Editing an antibody Fv against the ribonuclease VapC

The target, bacterial ribonuclease VapC: MRRIFLDTSYLQALADERDDLHDRAVAVSESNGFYGGVTTEMVLTELLNALSNRGEYLWQVAIEIVEALRDDPNIEIIPQTTDQFENAIKFYQQRLDKGYSLTDCASMLVMKEQGLWEIMTYDRHFTQEGFNALLRDN

The starting antibody Fv: VH: QVQLQQSGPELVKPGASVKISCKASGYISPNDYINWVKQRPGQGLEWIGRINPSKGKINYSEKFKGKATLTADKSSSTAYMHLSSLTSVDSAVYFCARGIYLGGGNKIFDYWGQGTSVTVSS VL: DILLTQSPAILSVSPGERVSLSCRASQSVNKYLHWYQQRTNGSPRPLIKYASKLVSGIPSRFSGSGSGTDFTLNINSVESEDIADYFCQQVFSELLTFGAGTKLELK

The site spanned target helices bearing His22, Glu30 and Tyr57 to Asp71, along with loops around Phe34 and Asp72 to Asn74. Binder residues carry the prefix H: (heavy chain) or L: (light chain), and unprefixed residues are the target's. Numbering is sequential along each chain, not by an antibody scheme. All structures and binding effects here were computed, not measured.

The first variant, H:Ile28Tyr + H:Lys55Tyr + L:Tyr50Leu, was predicted to bind far more weakly than the starting design. Originally, the H:Ile28 backbone hydrogen-bonded to Tyr57, H:Lys55 formed a salt bridge with Asp23, and L:Tyr50 lay against Asp71, Asp72 and Pro73. The variant could not be placed reliably, so losing the charge or the ring are only possible causes.

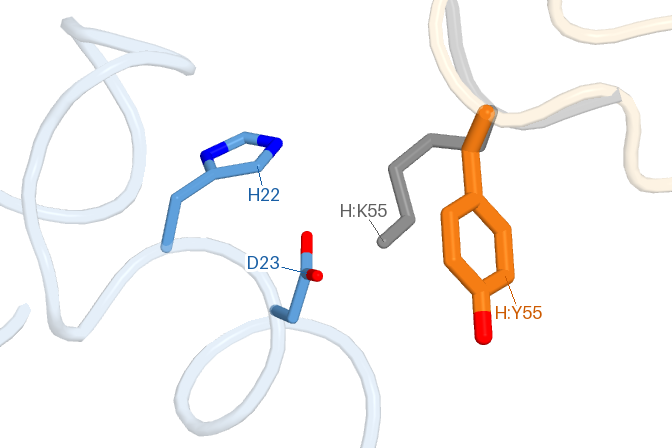
H:Lys55Tyr overlaid on the earlier pose near His22 and Asp23, with the old side chain gray, the new one orange and target residues blue. Throughout, dashed lines are the polar contacts of just the one model drawn; the text goes by what most predictions agree on, which may be fewer bonds.

L:Lys49Arg + L:Tyr50Trp underperformed badly in silico. Framework residue L:Lys49 had paired with Asp71, beside L:Tyr50 of CDR-L2. Although the edits preserved charge and aromatic character, no dependable pose emerged, perhaps because the larger side chains crowded this patch.

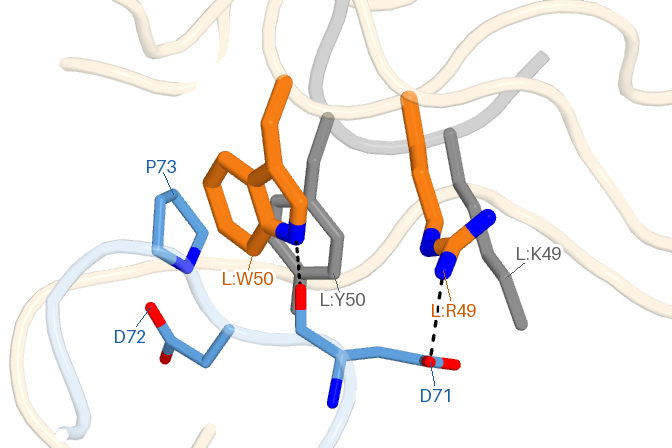
L:Tyr50Trp and L:Lys49Arg beside Asp71, Asp72 and Pro73.

H:Ile28Glu left predicted binding about the same and was not kept. This CDR-H1 position hydrogen-bonded to Tyr57 through its backbone before and after, which probably explains its tolerance of a very different side chain. Elsewhere, H:Lys107 lost its packing on Ala68.

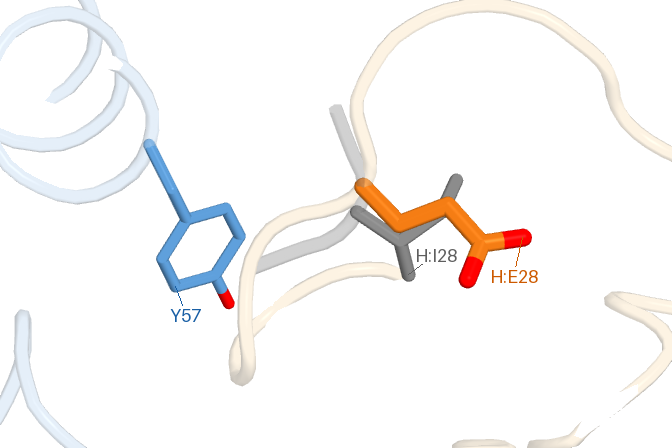
H:Ile28Glu next to Tyr57.

H:Tyr27Asn + L:Asn30Tyr was predicted to bind much more weakly. H:Tyr27 had rested on Glu56, Tyr57 and Gln60 and hydrogen-bonded to Glu56, while L:Asn30 had hydrogen-bonded to Asn74. Asparagine cannot cover the same surface as tyrosine, but with no trustworthy model of the complex, either edit could have been responsible.

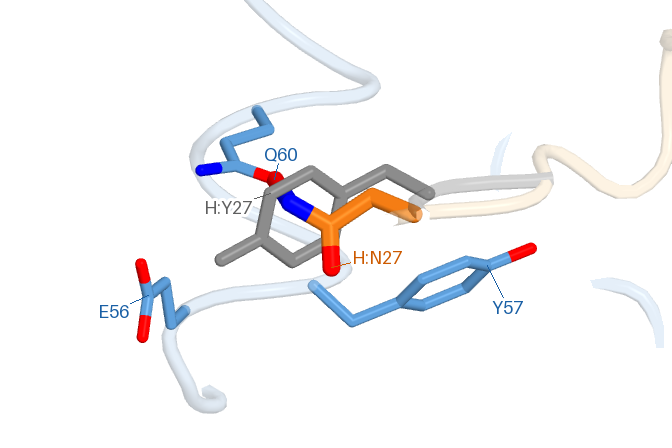
H:Tyr27Asn with Glu56, Tyr57 and Gln60.

H:Ser29Ala + H:Leu102Asn + L:Phe92Leu underperformed the starting design in silico. H:Ala29 still touched Val61, and L:Leu92 still touched Phe34. In CDR-H3, however, H:Asn102 lay against Ala68 whereas the leucine had packed on Ile65, and H:Lys107 lost its own contact with Ala68. A polar amide plausibly suited this hydrophobic surface less well, although the edit was not tested alone.

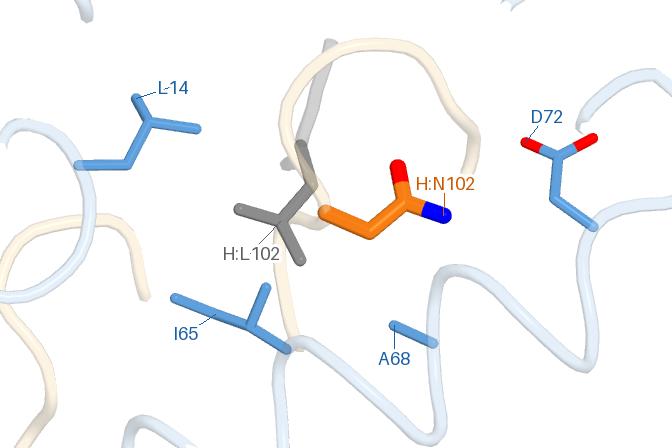
H:Leu102Asn among Leu14, Ile65, Ala68 and Asp72.

For L:Tyr32Lys + L:Lys53Leu, predicted binding was far weaker, and the pose was unresolved. L:Tyr32 in CDR-L1 had packed against Phe34 and Asp72 to Asn74, hydrogen-bonding to Asp72 and Asn74. L:Lys53 had bonded to the backbone of Arg70 and Asp71. Lysine lacks tyrosine's flat face, and a leucine side chain cannot donate hydrogen bonds, so both sets of contacts were at risk.

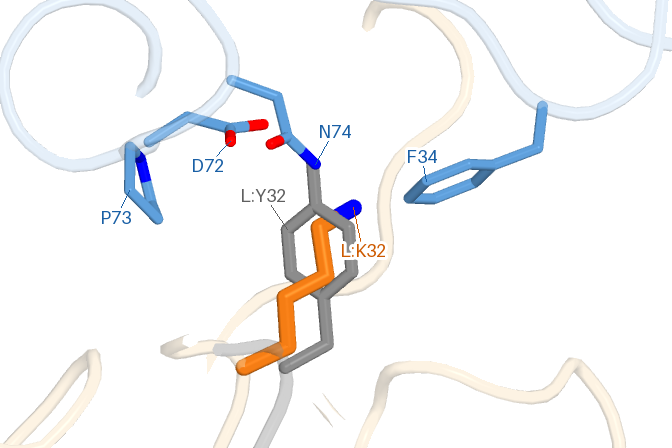
L:Tyr32Lys beside Phe34, Asp72, Pro73 and Asn74.

H:Ser29Leu + L:Tyr50Asp also fell far behind in silico, without a credible pose. The first edit enlarged a small residue lying against Val61. The second put a negative charge where the ring had met Asp71 and Asp72, making repulsion a reasonable suspect.

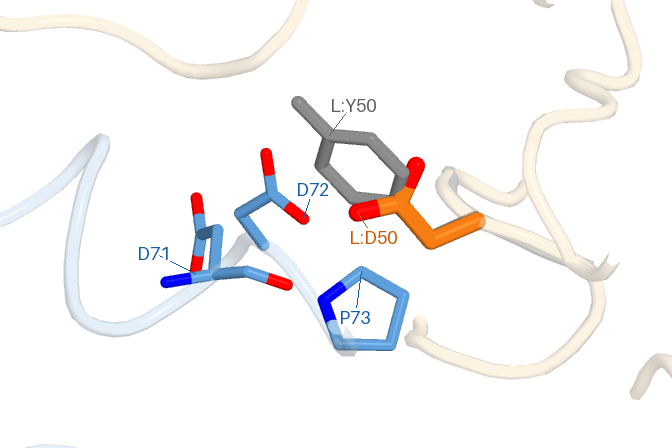
L:Tyr50Asp overlaid on the earlier pose at Asp71, Asp72 and Pro73.

H:Tyr101Lys + L:Tyr50Val was predicted to bind far more weakly. H:Tyr101 had only grazed Glu30, and any attraction to a lysine there was not enough to yield a reliable complex. Valine was probably too short to reproduce the contacts of L:Tyr50.

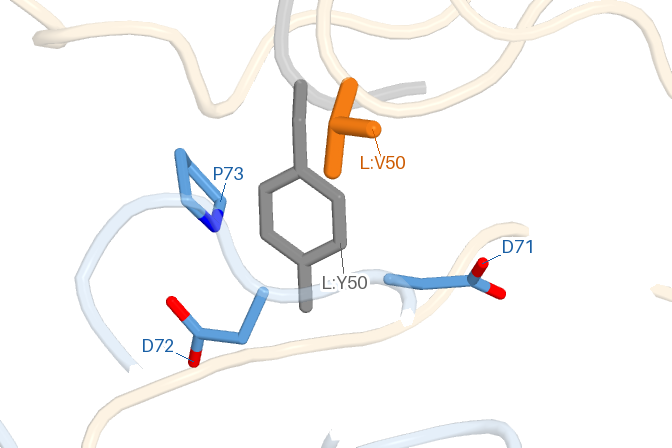
L:Tyr50Val near Asp71, Asp72 and Pro73.

H:Ile100Leu + H:Leu102Glu + H:Lys107Glu underperformed by a wide margin in silico. H:Ile100 had scarcely reached Glu64, while H:Leu102 and H:Lys107 had packed on Ile65 and Ala68. The new pose was uncertain, but two added carboxylates would be a poor match for a nonpolar patch flanked by acidic residues.

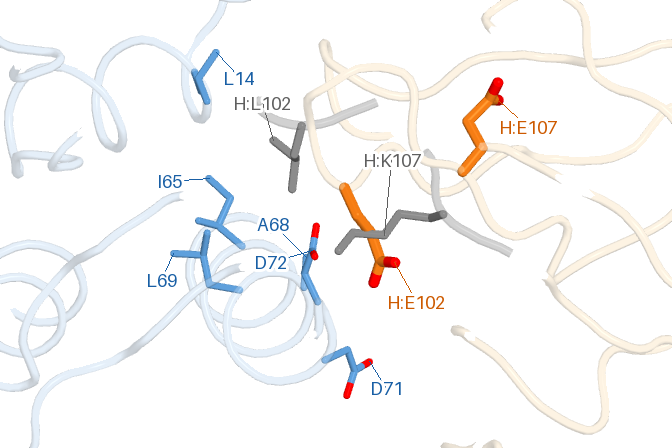
H:Leu102Glu and H:Lys107Glu overlaid on the earlier pose near Leu14, Ile65, Ala68, Leu69, Asp71 and Asp72.

H:Tyr27Glu + H:Leu102Tyr + L:Asn30Ser was predicted to bind much more weakly. It replaced the ring beside Glu56 with an acid, enlarged the residue on Ile65 and shortened the hydrogen-bond partner of Asn74. No convincing pose was available to separate these effects.

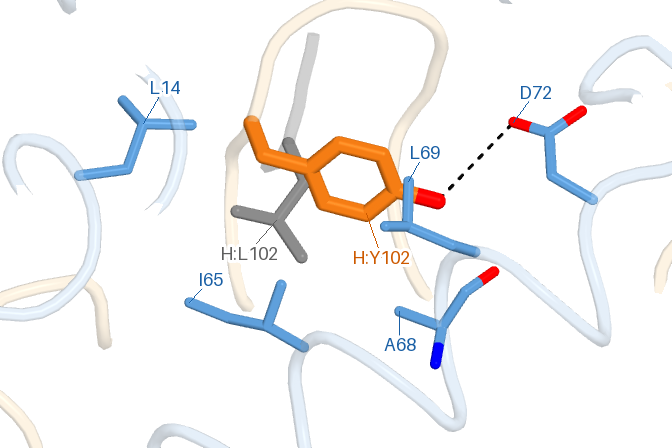
H:Leu102Tyr among Leu14, Ile65, Ala68, Leu69 and Asp72.

H:Gly103Ile was predicted to bind more tightly and became the best design so far. The CDR-H3 glycine had only brushed Tyr10, Ser29 and Tyr35, whereas isoleucine packed against Leu6, Tyr10 and Tyr35. As the sole edit, it accounted for the gain, probably by filling a hydrophobic space that glycine had left empty. This outweighed the loss of contact between H:Pro30 and Ala15.

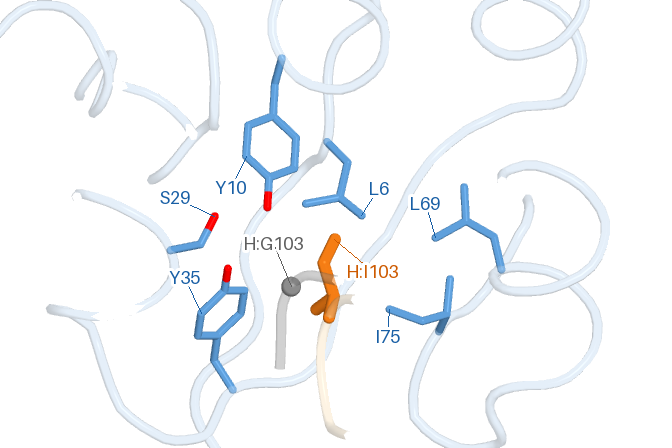
H:Gly103Ile surrounded by Leu6, Tyr10, Ser29, Tyr35, Leu69 and Ile75.

Added to that design, L:Lys31Val + L:Tyr50Lys + L:Lys53His underperformed severely in silico and gave no reliable pose. L:Lys31 had packed on Pro73, L:Tyr50 on Asp71 to Pro73, and L:Lys53 had bonded to the backbone of Arg70 and Asp71. Offering the aspartates a positive charge at L:50 did not compensate for disturbing this cluster.

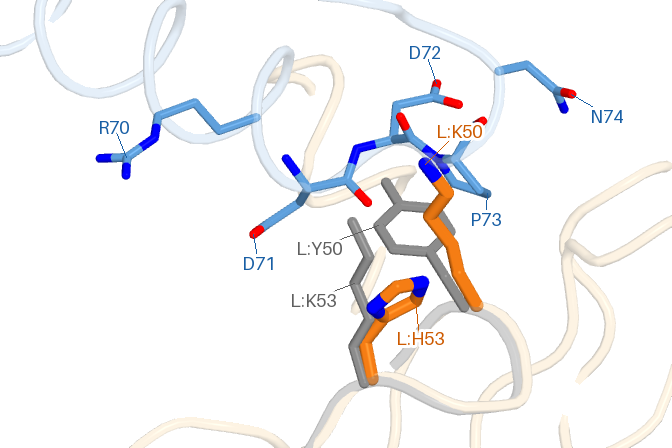
L:Tyr50Lys and L:Lys53His overlaid on the earlier pose along Arg70 to Asn74.

H:Lys55Trp + L:Tyr32Arg was predicted to bind more weakly than the best design so far. H:Lys55 had by then been only lightly touching His22 and Val26, and tryptophan packed on Val26. L:Arg32 kept contact with Phe34, formed a salt bridge with Asp72 and bonded to the Tyr35 backbone, while H:Tyr33 gained a hydrogen bond to Glu30. However, the bonds from L:Tyr32 and L:Asn30 to Asn74 both disappeared, which may have cost more than the new contacts supplied.

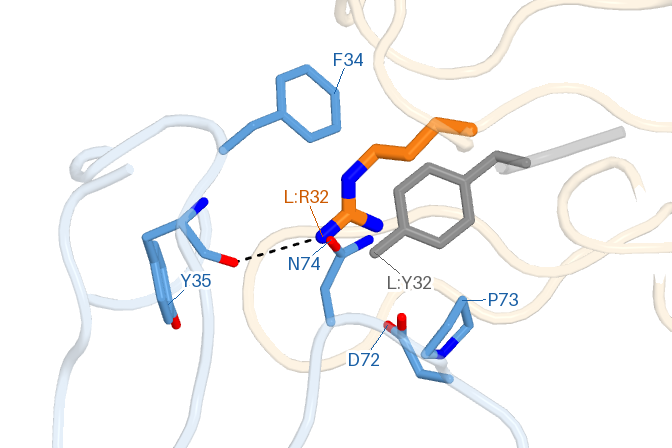
L:Tyr32Arg with Phe34, Tyr35, Asp72, Pro73 and Asn74.

H:Asp32Asn + H:Gly105Arg outperformed the best design so far in silico, and both edits were kept. H:Asp32 had sat close to the like charge of Glu64, whereas the neutral asparagine made no lasting contact. H:Arg105, replacing a glycine with no steady partner, packed on Phe34 and Asp72, bonded to the Tyr35 backbone and formed a salt bridge with Asp72. These resembled the contacts of L:Arg32, but came without sacrificing L:Tyr32. Meanwhile, H:Ile100 gained packing on Glu64, and H:Arg98 lost its salt bridge to it. Reduced repulsion, the new arginine or both could explain the improvement.

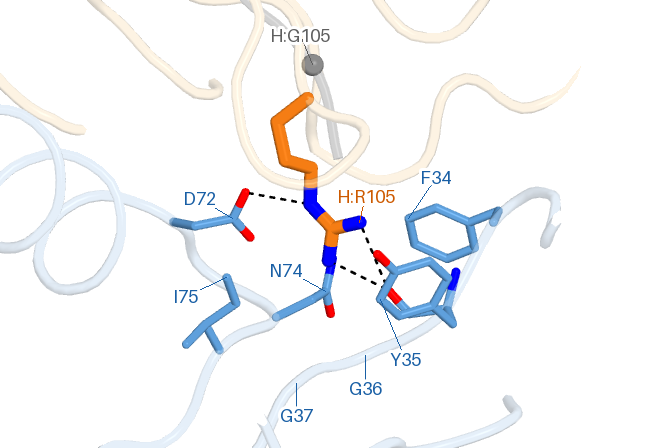
H:Gly105Arg near Phe34 to Gly37, Asp72, Asn74 and Ile75.

H:Asn31Ile + H:Lys55Asp + H:Lys107Met was predicted to bind more tightly still and was carried forward. H:Ile31 packed on Glu64 and H:Met107 on Ala68, where their predecessors had made only glancing contact. In CDR-H2, H:Asp55 retained the lysine's packing on His22 and added a hydrogen bond to it. H:Pro30 regained Ala15 and H:Leu102 reached Leu14, while contacts of H:Tyr27 with Val61, H:Ile28 with Tyr57 and H:Ile100 with Glu64 were lost. Closer packing and the new bond may both have helped, but no edit was isolated.

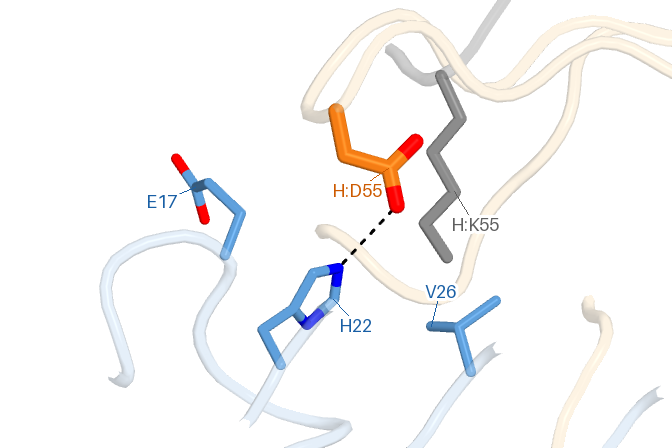
H:Lys55Asp beside Glu17, His22 and Val26.

This design was the best overall, with a confidently modelled interface and far tighter predicted binding than the start. It combined H:Asn31Ile + H:Asp32Asn + H:Lys55Asp + H:Gly103Ile + H:Gly105Arg + H:Lys107Met with an unchanged light chain.

Its sequence: VH: QVQLQQSGPELVKPGASVKISCKASGYISPINYINWVKQRPGQGLEWIGRINPSDGKINYSEKFKGKATLTADKSSSTAYMHLSSLTSVDSAVYFCARGIYLIGRNMIFDYWGQGTSVTVSS VL: DILLTQSPAILSVSPGERVSLSCRASQSVNKYLHWYQQRTNGSPRPLIKYASKLVSGIPSRFSGSGSGTDFTLNINSVESEDIADYFCQQVFSELLTFGAGTKLELK

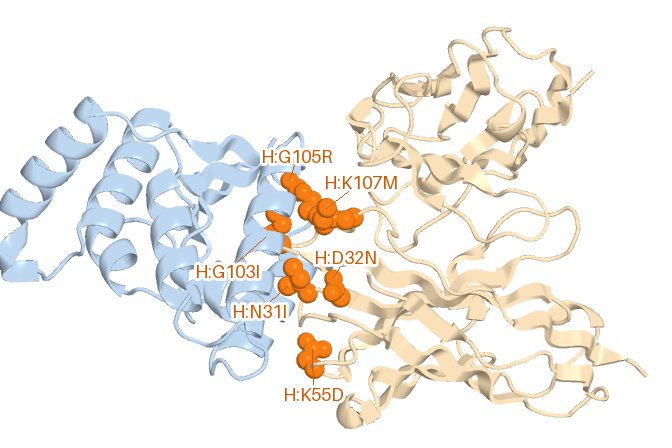
The final complex, with the target pale blue, the binder pale orange and side chains that differ from the start as orange spheres.

For this target, the predictions favored a hydrophobic CDR-H3 bordered by polar contacts. The clearest evidence was for H:Ile103, which in the final model packed on Leu6, Tyr10, Leu69 and Ile75. Beside it, the favored design had H:Leu102 on Leu14 and Ile65, H:Met107 on Ala68 and H:Arg105 paired with Asp72. Around this core it placed neutral residues at H:31 and H:32 near Glu64, a small hydrogen-bond partner for His22 at H:55, and H:Lys57, H:Lys74 and L:Lys49 against Glu30, Glu17 and Asp71, respectively.

The predictions also favored keeping H:Tyr27 on the Tyr57 helix, L:Tyr32 and L:Tyr50 around Asp72 and Pro73, and the hydrogen bonds of L:Asn30 and L:Lys53. Every variant that replaced one of these residues or H:Leu102 underperformed in silico, although each carried other edits too. The changes to avoid, on this evidence, were trading those tyrosines away, even for a complementary charge, and adding acids near Glu64, Asp71 or Asp72.